# Interface substitutions in a nanobody against a YqcC-like protein

A helical tryptophan lay at the centre of the site on the target, a YqcC-like domain-containing protein from Kangiellaceae. All three complementarity-determining regions (CDRs) of the starting nanobody touched it. No binding measurements entered this work; structures and outcomes alike were computed.

Target sequence: MSSIDWLTKYIEIFDRIEEHMLELELWSESHPGHHKLQSSMPFCVDTLQLEEWLQFVFLPKMREYVEEERLPPGPAQITPIAEETYKDQPELKSLIELLRKFDEISHLSHLH

Starting nanobody: EVQLVESGGGLVQAGGSLRLSCVASGITLENNLMAWYRQPPGNERDWVATIVGSLTVYADSVKGRFTVSRDNAKNTLYLQMNSLEPEDTATYYCWDFLSDIWGQGTLVTVSS

Residues were numbered sequentially along each chain, without an antibody scheme, making the target's tryptophan Trp53. All substitutions were in the binder. Each mutant was built on and compared with the baseline, the best design up to that point.

## 1. Glu30Phe/Asp100Leu

For Glu30Phe/Asp100Leu, predicted affinity was sharply down. CDR1 position 30 moved from target Val45 to Asp46, while CDR3 position 100 stayed against target Pro73. The binder shifted, losing CDR3 contacts that included a hydrogen bond to target Tyr65, which may have outweighed any benefit from added hydrophobic surface.

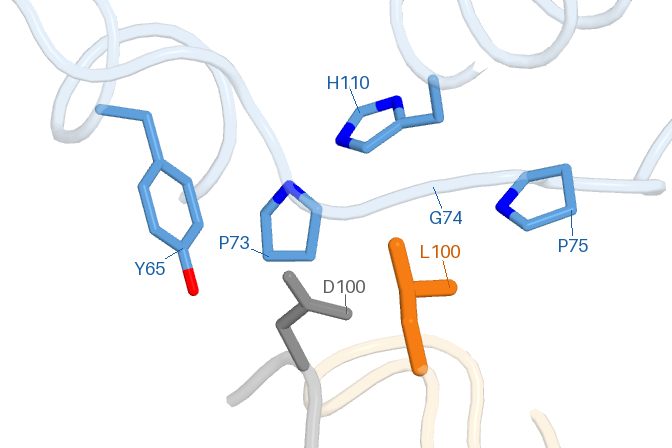
Asp100Leu near target Tyr65 and Pro73, with the old side chain gray, the new one orange and target residues blue. Throughout, dashed lines are the polar contacts of just the one model drawn; the text follows the consensus of the predictions, so the two can differ.

## 2. Phe97Ala/Leu98Phe

Introducing Phe97Ala/Leu98Phe was predicted to lower binding greatly. In CDR3, Phe97 had nestled among target Trp53, Phe58, Met62, Pro73, Ala76 and Phe102, with Leu98 against target Val57 and Lys61. The mutant could not be placed reliably. Emptying that hydrophobic pocket was a plausible cause, although neither substitution was isolated.

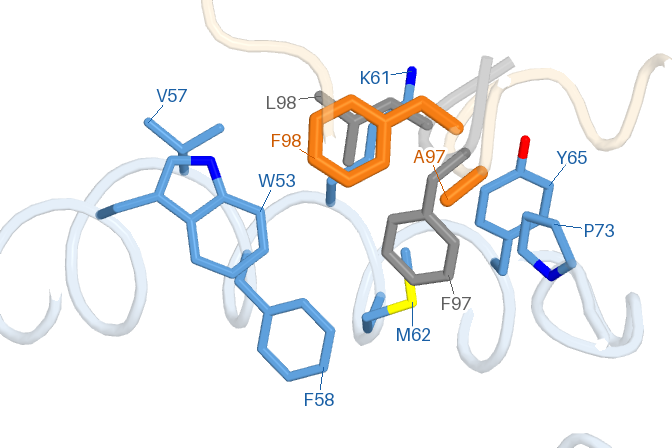
Phe97Ala/Leu98Phe among target Trp53, Val57, Phe58, Lys61 and Met62.

## 3. Leu33Arg/Leu98Phe

Should the binder carry Leu33Arg/Leu98Phe, its affinity was expected to fall steeply. Leu33 in CDR1 had rested on target Trp53, in nonpolar surroundings probably ill suited to a charge. No dependable pose emerged, and the bulkier binder Phe98 may have contributed.

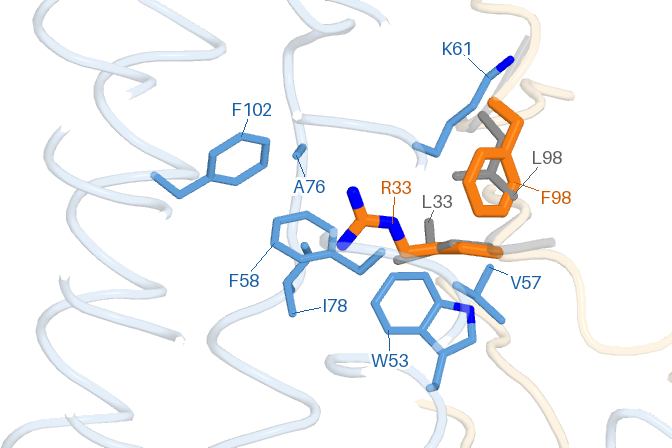
Leu33Arg/Leu98Phe laid onto the earlier pose, near target Trp53, Val57 and Ile78.

## 4. Leu33Ile/Thr50Leu

With Leu33Ile/Thr50Leu, computed affinity dropped far below the baseline. Binder Leu33 had met target Trp53, and Thr50 in CDR2 had met target Ile81. Altered branching or added bulk may have spoiled the fit, but the mutant's position was too uncertain to tell.

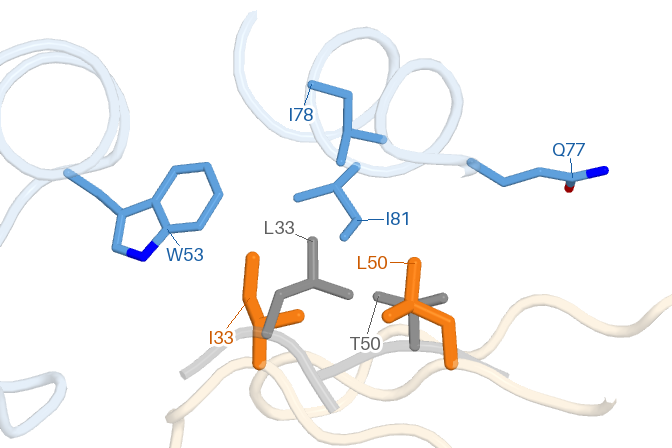
Leu33Ile/Thr50Leu beside target Trp53, Gln77, Ile78 and Ile81.

## 5. Leu33Arg/Val52Tyr

Introducing Leu33Arg/Val52Tyr weakened predicted binding severely. Val52 in CDR2 had bridged target Trp53 and Ile81, so both substitutions enlarged side chains facing the tryptophan. Crowding could explain why the model found no convincing arrangement.

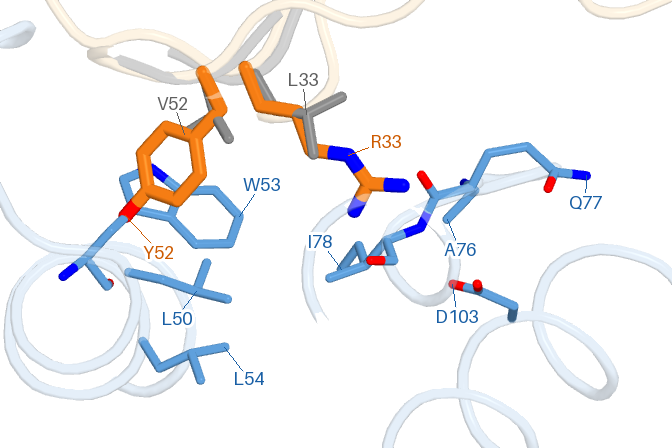
Leu33Arg/Val52Tyr laid onto the earlier pose, near target Leu50, Trp53 and Ile78.

## 6. Ser54Asn/Phe97Thr

A binder carrying Ser54Asn/Phe97Thr was expected to lose much of its affinity. Thr97 only grazed target Met62 and Pro73, apparently too small for the pocket. In CDR2, Asn54 gave up serine's hydrogen bond to the target Asp46 backbone, and Thr50 left target Ile81.

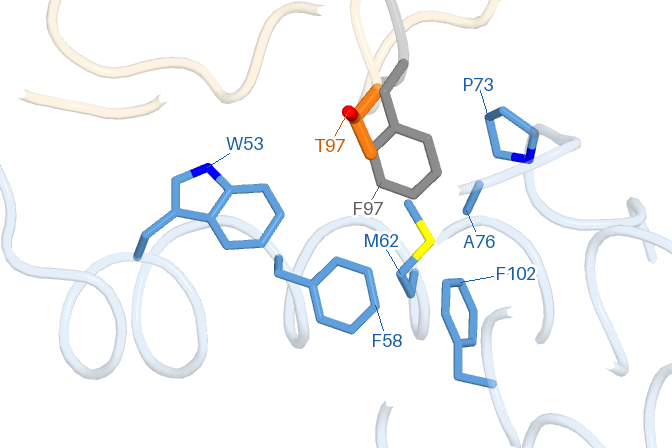
Phe97Thr among target Trp53, Phe58, Met62, Pro73 and Phe102.

## 7. Leu98Asp

For Leu98Asp alone, modelled affinity was steeply down. The residue's backbone still hydrogen-bonded to target Tyr65, but packing against target Val57 and Lys61 vanished. Despite the nearby lysine, no salt bridge formed, suggesting that this patch rewarded nonpolar contact more than complementary charge.

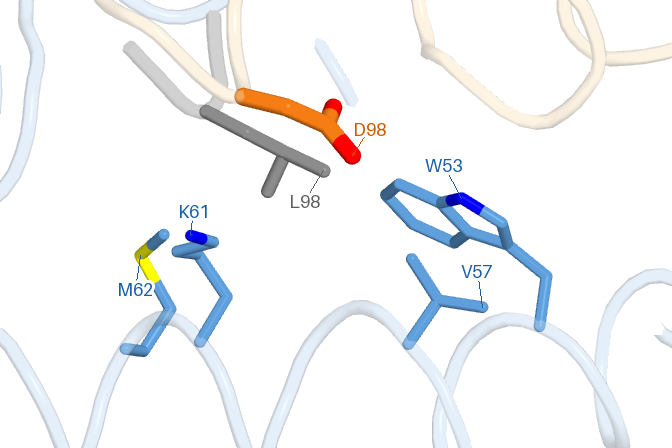
Leu98Asp beside target Val57, Lys61 and Met62.

## 8. Ile51Thr/Leu55Arg

Introducing Ile51Thr/Leu55Arg was predicted to raise binding, and this CDR2 mutant became the baseline. Arg55 kept leucine's packing against target Leu50 and Ile81 while adding hydrogen bonds to target Thr85 and the Leu48 backbone. Its long hydrocarbon stem and polar tip seemed suited to that mixed surface. Position 51 made no lasting target contact before or after, though an indirect contribution remained possible.

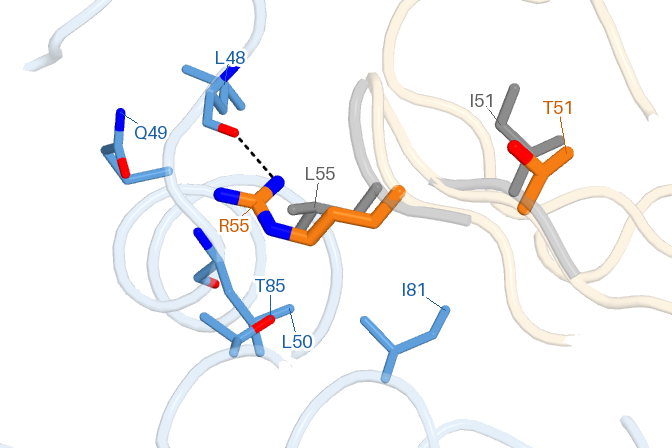
Ile51Thr/Leu55Arg with target Leu48, Leu50, Ile81 and Thr85.

## 9. Leu33Tyr/Arg55Glu

Should the binder carry Leu33Tyr/Arg55Glu, its affinity was expected to fall. Glu55 lost arginine's hydrogen bonds and brought a negative charge near target Glu84, probably causing repulsion. Binder Tyr33 stayed on target Trp53 and Ile78 and gained a hydrogen bond to the Gln77 backbone, but packing on target Pro75 and Ala76 diminished.

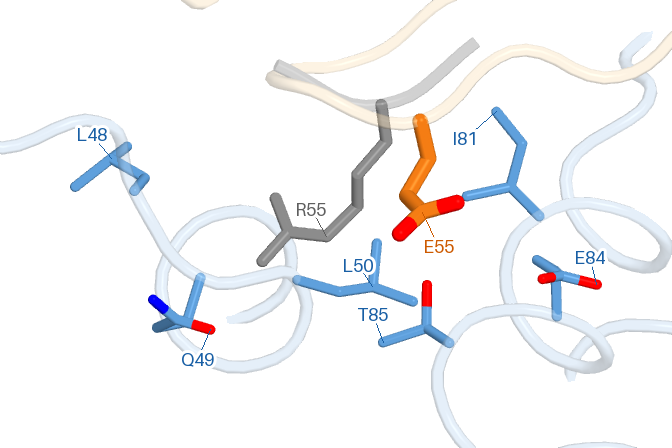
Arg55Glu near target Leu48, Ile81, Glu84 and Thr85.

## 10. Leu98Arg

With Leu98Arg, predicted affinity was far lower. Leucine had covered target Val57 and Lys61, whereas the mutant had no trustworthy pose. Repulsion from the lysine was possible, but the earlier aspartate result suggested that either charge was unwelcome here.

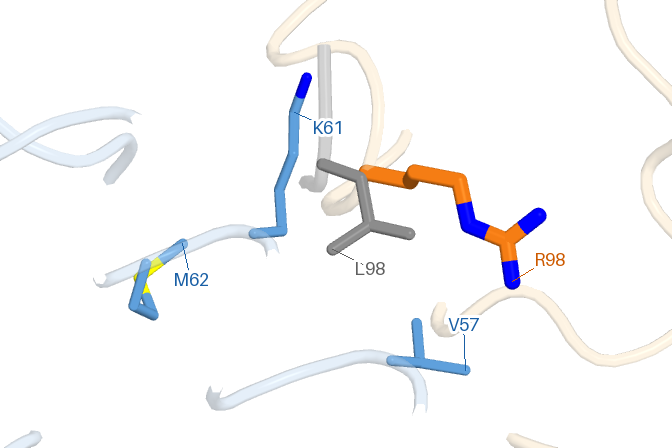
Leu98Arg beside target Val57, Lys61 and Met62.

## 11. Glu30Asn/Leu98Tyr

Introducing Glu30Asn/Leu98Tyr left predicted binding about the same, and the baseline stood. Uncharged Tyr98 preserved leucine's contacts with target Val57, Lys61 and Tyr65. Binder position 30 went from brushing target Val45 and Asp46 to resting on Pro42 and Phe43. New hydrogen bonds to target Trp53 and Gln77 appeared elsewhere, so the contacts did not explain the lack of gain.

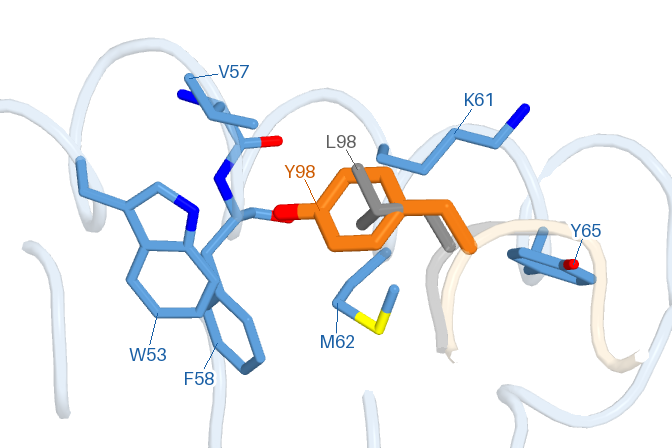
Leu98Tyr near target Val57, Lys61 and Tyr65.

## 12. Thr50Tyr/Phe97Tyr

Were the binder to carry Thr50Tyr/Phe97Tyr, its affinity was expected to hold roughly steady, and the pair was not retained. In a shifted pose, Tyr97 lost target Phe58 and Phe102 but hydrogen-bonded to the Pro73 backbone. Binder Tyr50 exchanged target Ile81 for Gln77 and bonded to the Pro75 backbone. The new polar contacts may have offset the lost packing.

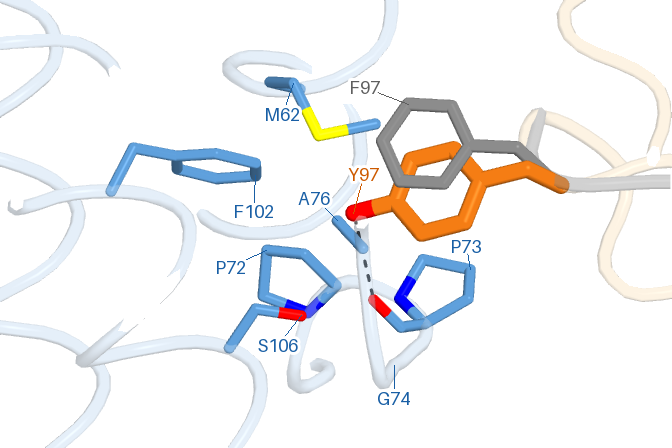
Phe97Tyr among target Met62, Pro73, Ala76 and Phe102.

## 13. Val57Phe/Asp100Asn

For Val57Phe/Asp100Asn, computed affinity was heavily reduced. The binder's Val57, in CDR2, had sat against target Pro80 and Ile81, and its Asp100 against target Pro73. A phenyl ring may have been too large for that helical surface, although the mutant's placement was unresolved.

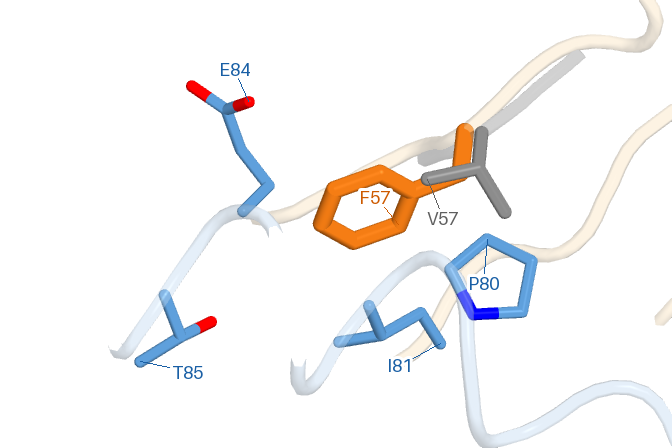
Val57Phe beside target Pro80, Ile81, Glu84 and Thr85.

## 14. Ser54Asp/Asp100Asn

Introducing Ser54Asp/Asp100Asn strengthened predicted binding, and both substitutions entered the baseline. Position 54 still only skimmed target Thr47, and position 100 still lay on target Pro73, so these contacts offered little explanation. Binder Thr50 did gain a hydrogen bond to the target Gln77 backbone. Tolerance of Asn100 pointed to Phe57 as the likelier problem in the preceding mutant.

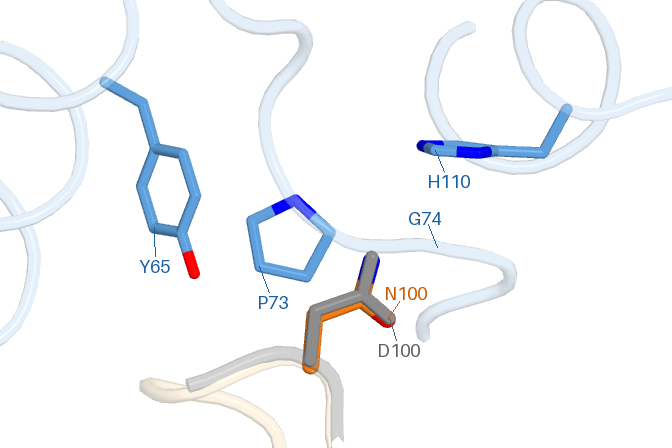
Asp100Asn near target Tyr65, Pro73, Gly74 and His110.

## 15. Asn31Leu/Phe97Thr

Should the binder carry Asn31Leu/Phe97Thr, its affinity was expected to drop sharply. Asn31 in CDR1 had hydrogen-bonded to the target Lys36 backbone and, through its own backbone, to target Trp53; leucine made only glancing contacts. Of the pocket residues, binder Thr97 reached just Trp53. Both losses plausibly mattered.

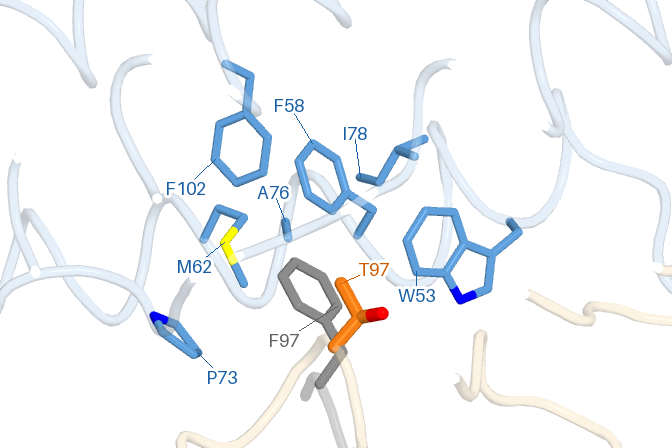
Phe97Thr among target Trp53, Phe58, Met62, Ile78 and Phe102.

## 16. Val52Leu

With Val52Leu, predicted affinity was up, and the substitution was carried forward. Leucine remained on target Trp53 but relinquished valine's contact with Ile81. The longer aliphatic side chain may have fitted the indole ring better, though no new contact accounted for the gain.

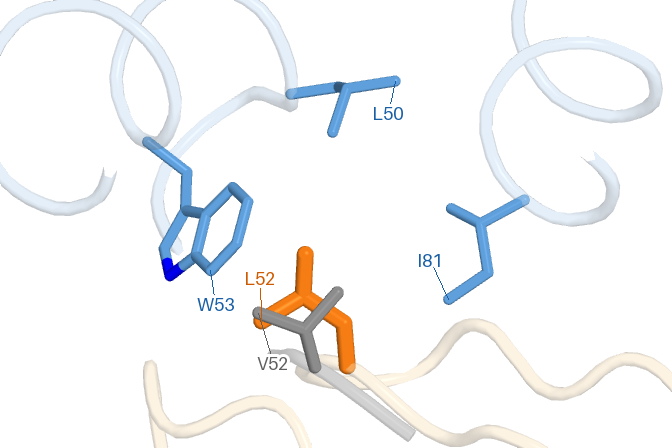
Val52Leu beside target Leu50, Trp53 and Ile81.

## 17. Thr50Leu/Phe97Glu

Introducing Thr50Leu/Phe97Glu was predicted to reduce binding drastically. Glu97 abandoned the pocket for target Gln77, consistent with the cost of burying a charge. Binder Leu50 lay against target Gln77 and Pro80 without threonine's hydrogen bond, and binder Asn31 and Tyr37 lost their hydrogen bonds too.

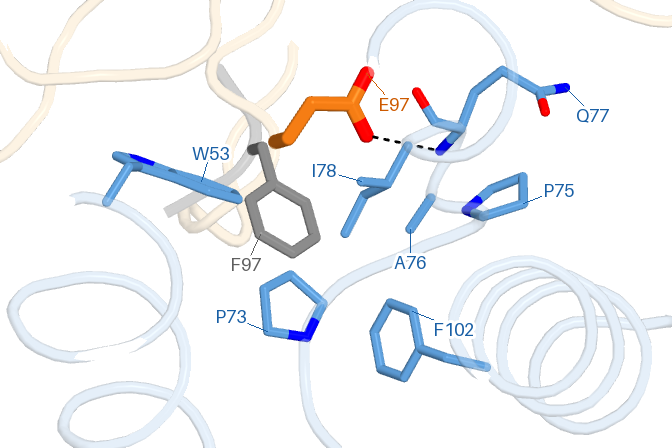
Phe97Glu near target Trp53, Pro73, Gln77 and Phe102.

## 18. Asn31Tyr/Leu98Tyr

A binder bearing Asn31Tyr/Leu98Tyr was expected to lose affinity. Tyr31 leaned on target Val45 and Leu48 but lacked the earlier hydrogen bonds to Leu48 and Trp53. Binder Tyr98 again preserved leucine's contacts, making position 31 the likelier cause, even though binder Arg55 regained its bond to target Thr85.

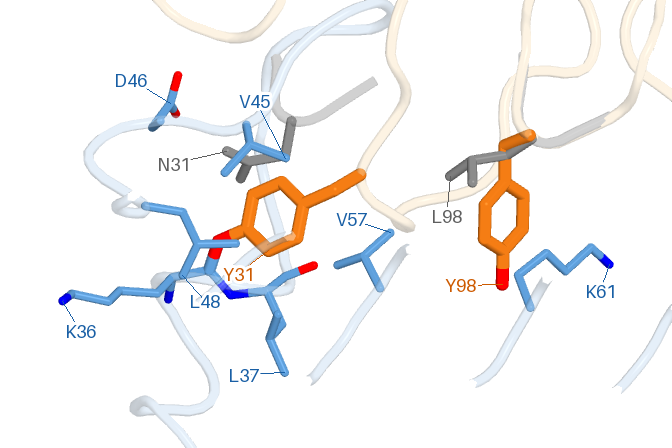
Asn31Tyr/Leu98Tyr near target Val45, Leu48, Val57 and Lys61, with the old binder laid onto the new pose.

## The resulting design and the target's preferences

The best design was mutant 16, which carried Ile51Thr/Val52Leu/Ser54Asp/Leu55Arg/Asp100Asn. Its interface was modelled with confidence, and it was predicted to bind far better than the starting nanobody.

Final sequence: EVQLVESGGGLVQAGGSLRLSCVASGITLENNLMAWYRQPPGNERDWVATTLGDRTVYADSVKGRFTVSRDNAKNTLYLQMNSLEPEDTATYYCWDFLSNIWGQGTLVTVSS

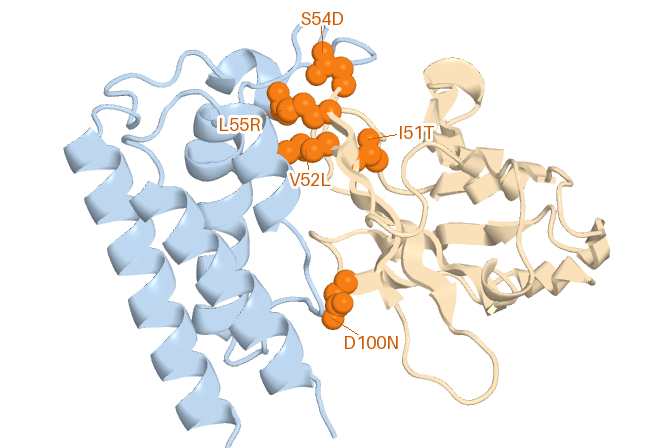
The whole final complex, with the target pale blue, the binder pale orange and side chains that differ from the start as orange spheres.

The predictions favored an aromatic ring at binder position 97, in the pocket beside target Trp53, supported by leucines at binder positions 33, 52 and 98. Tyrosine was tolerated at 97 or 98 in particular pairings. Binder Tyr37, Trp47 and Trp95 covered the target stretch from Pro73 to Pro80, but were never varied.

Around this core, the models favored hydrogen bonds to the target backbone, from binder Asn31 and Arg55 to Leu48 and from binder Thr50 to Gln77. Binder Thr51 with Arg55, and Asp54 with Asn100, were supported only as pairs.

The clearest thing to avoid was either charge at binder position 98. On the weaker evidence of paired substitutions, the predictions also disfavored small or charged residues at 97, phenylalanine at 57 or 98, leucine at 50, glutamate at 55 near target Glu84, and the replacements tried for binder Asn31 and Leu33.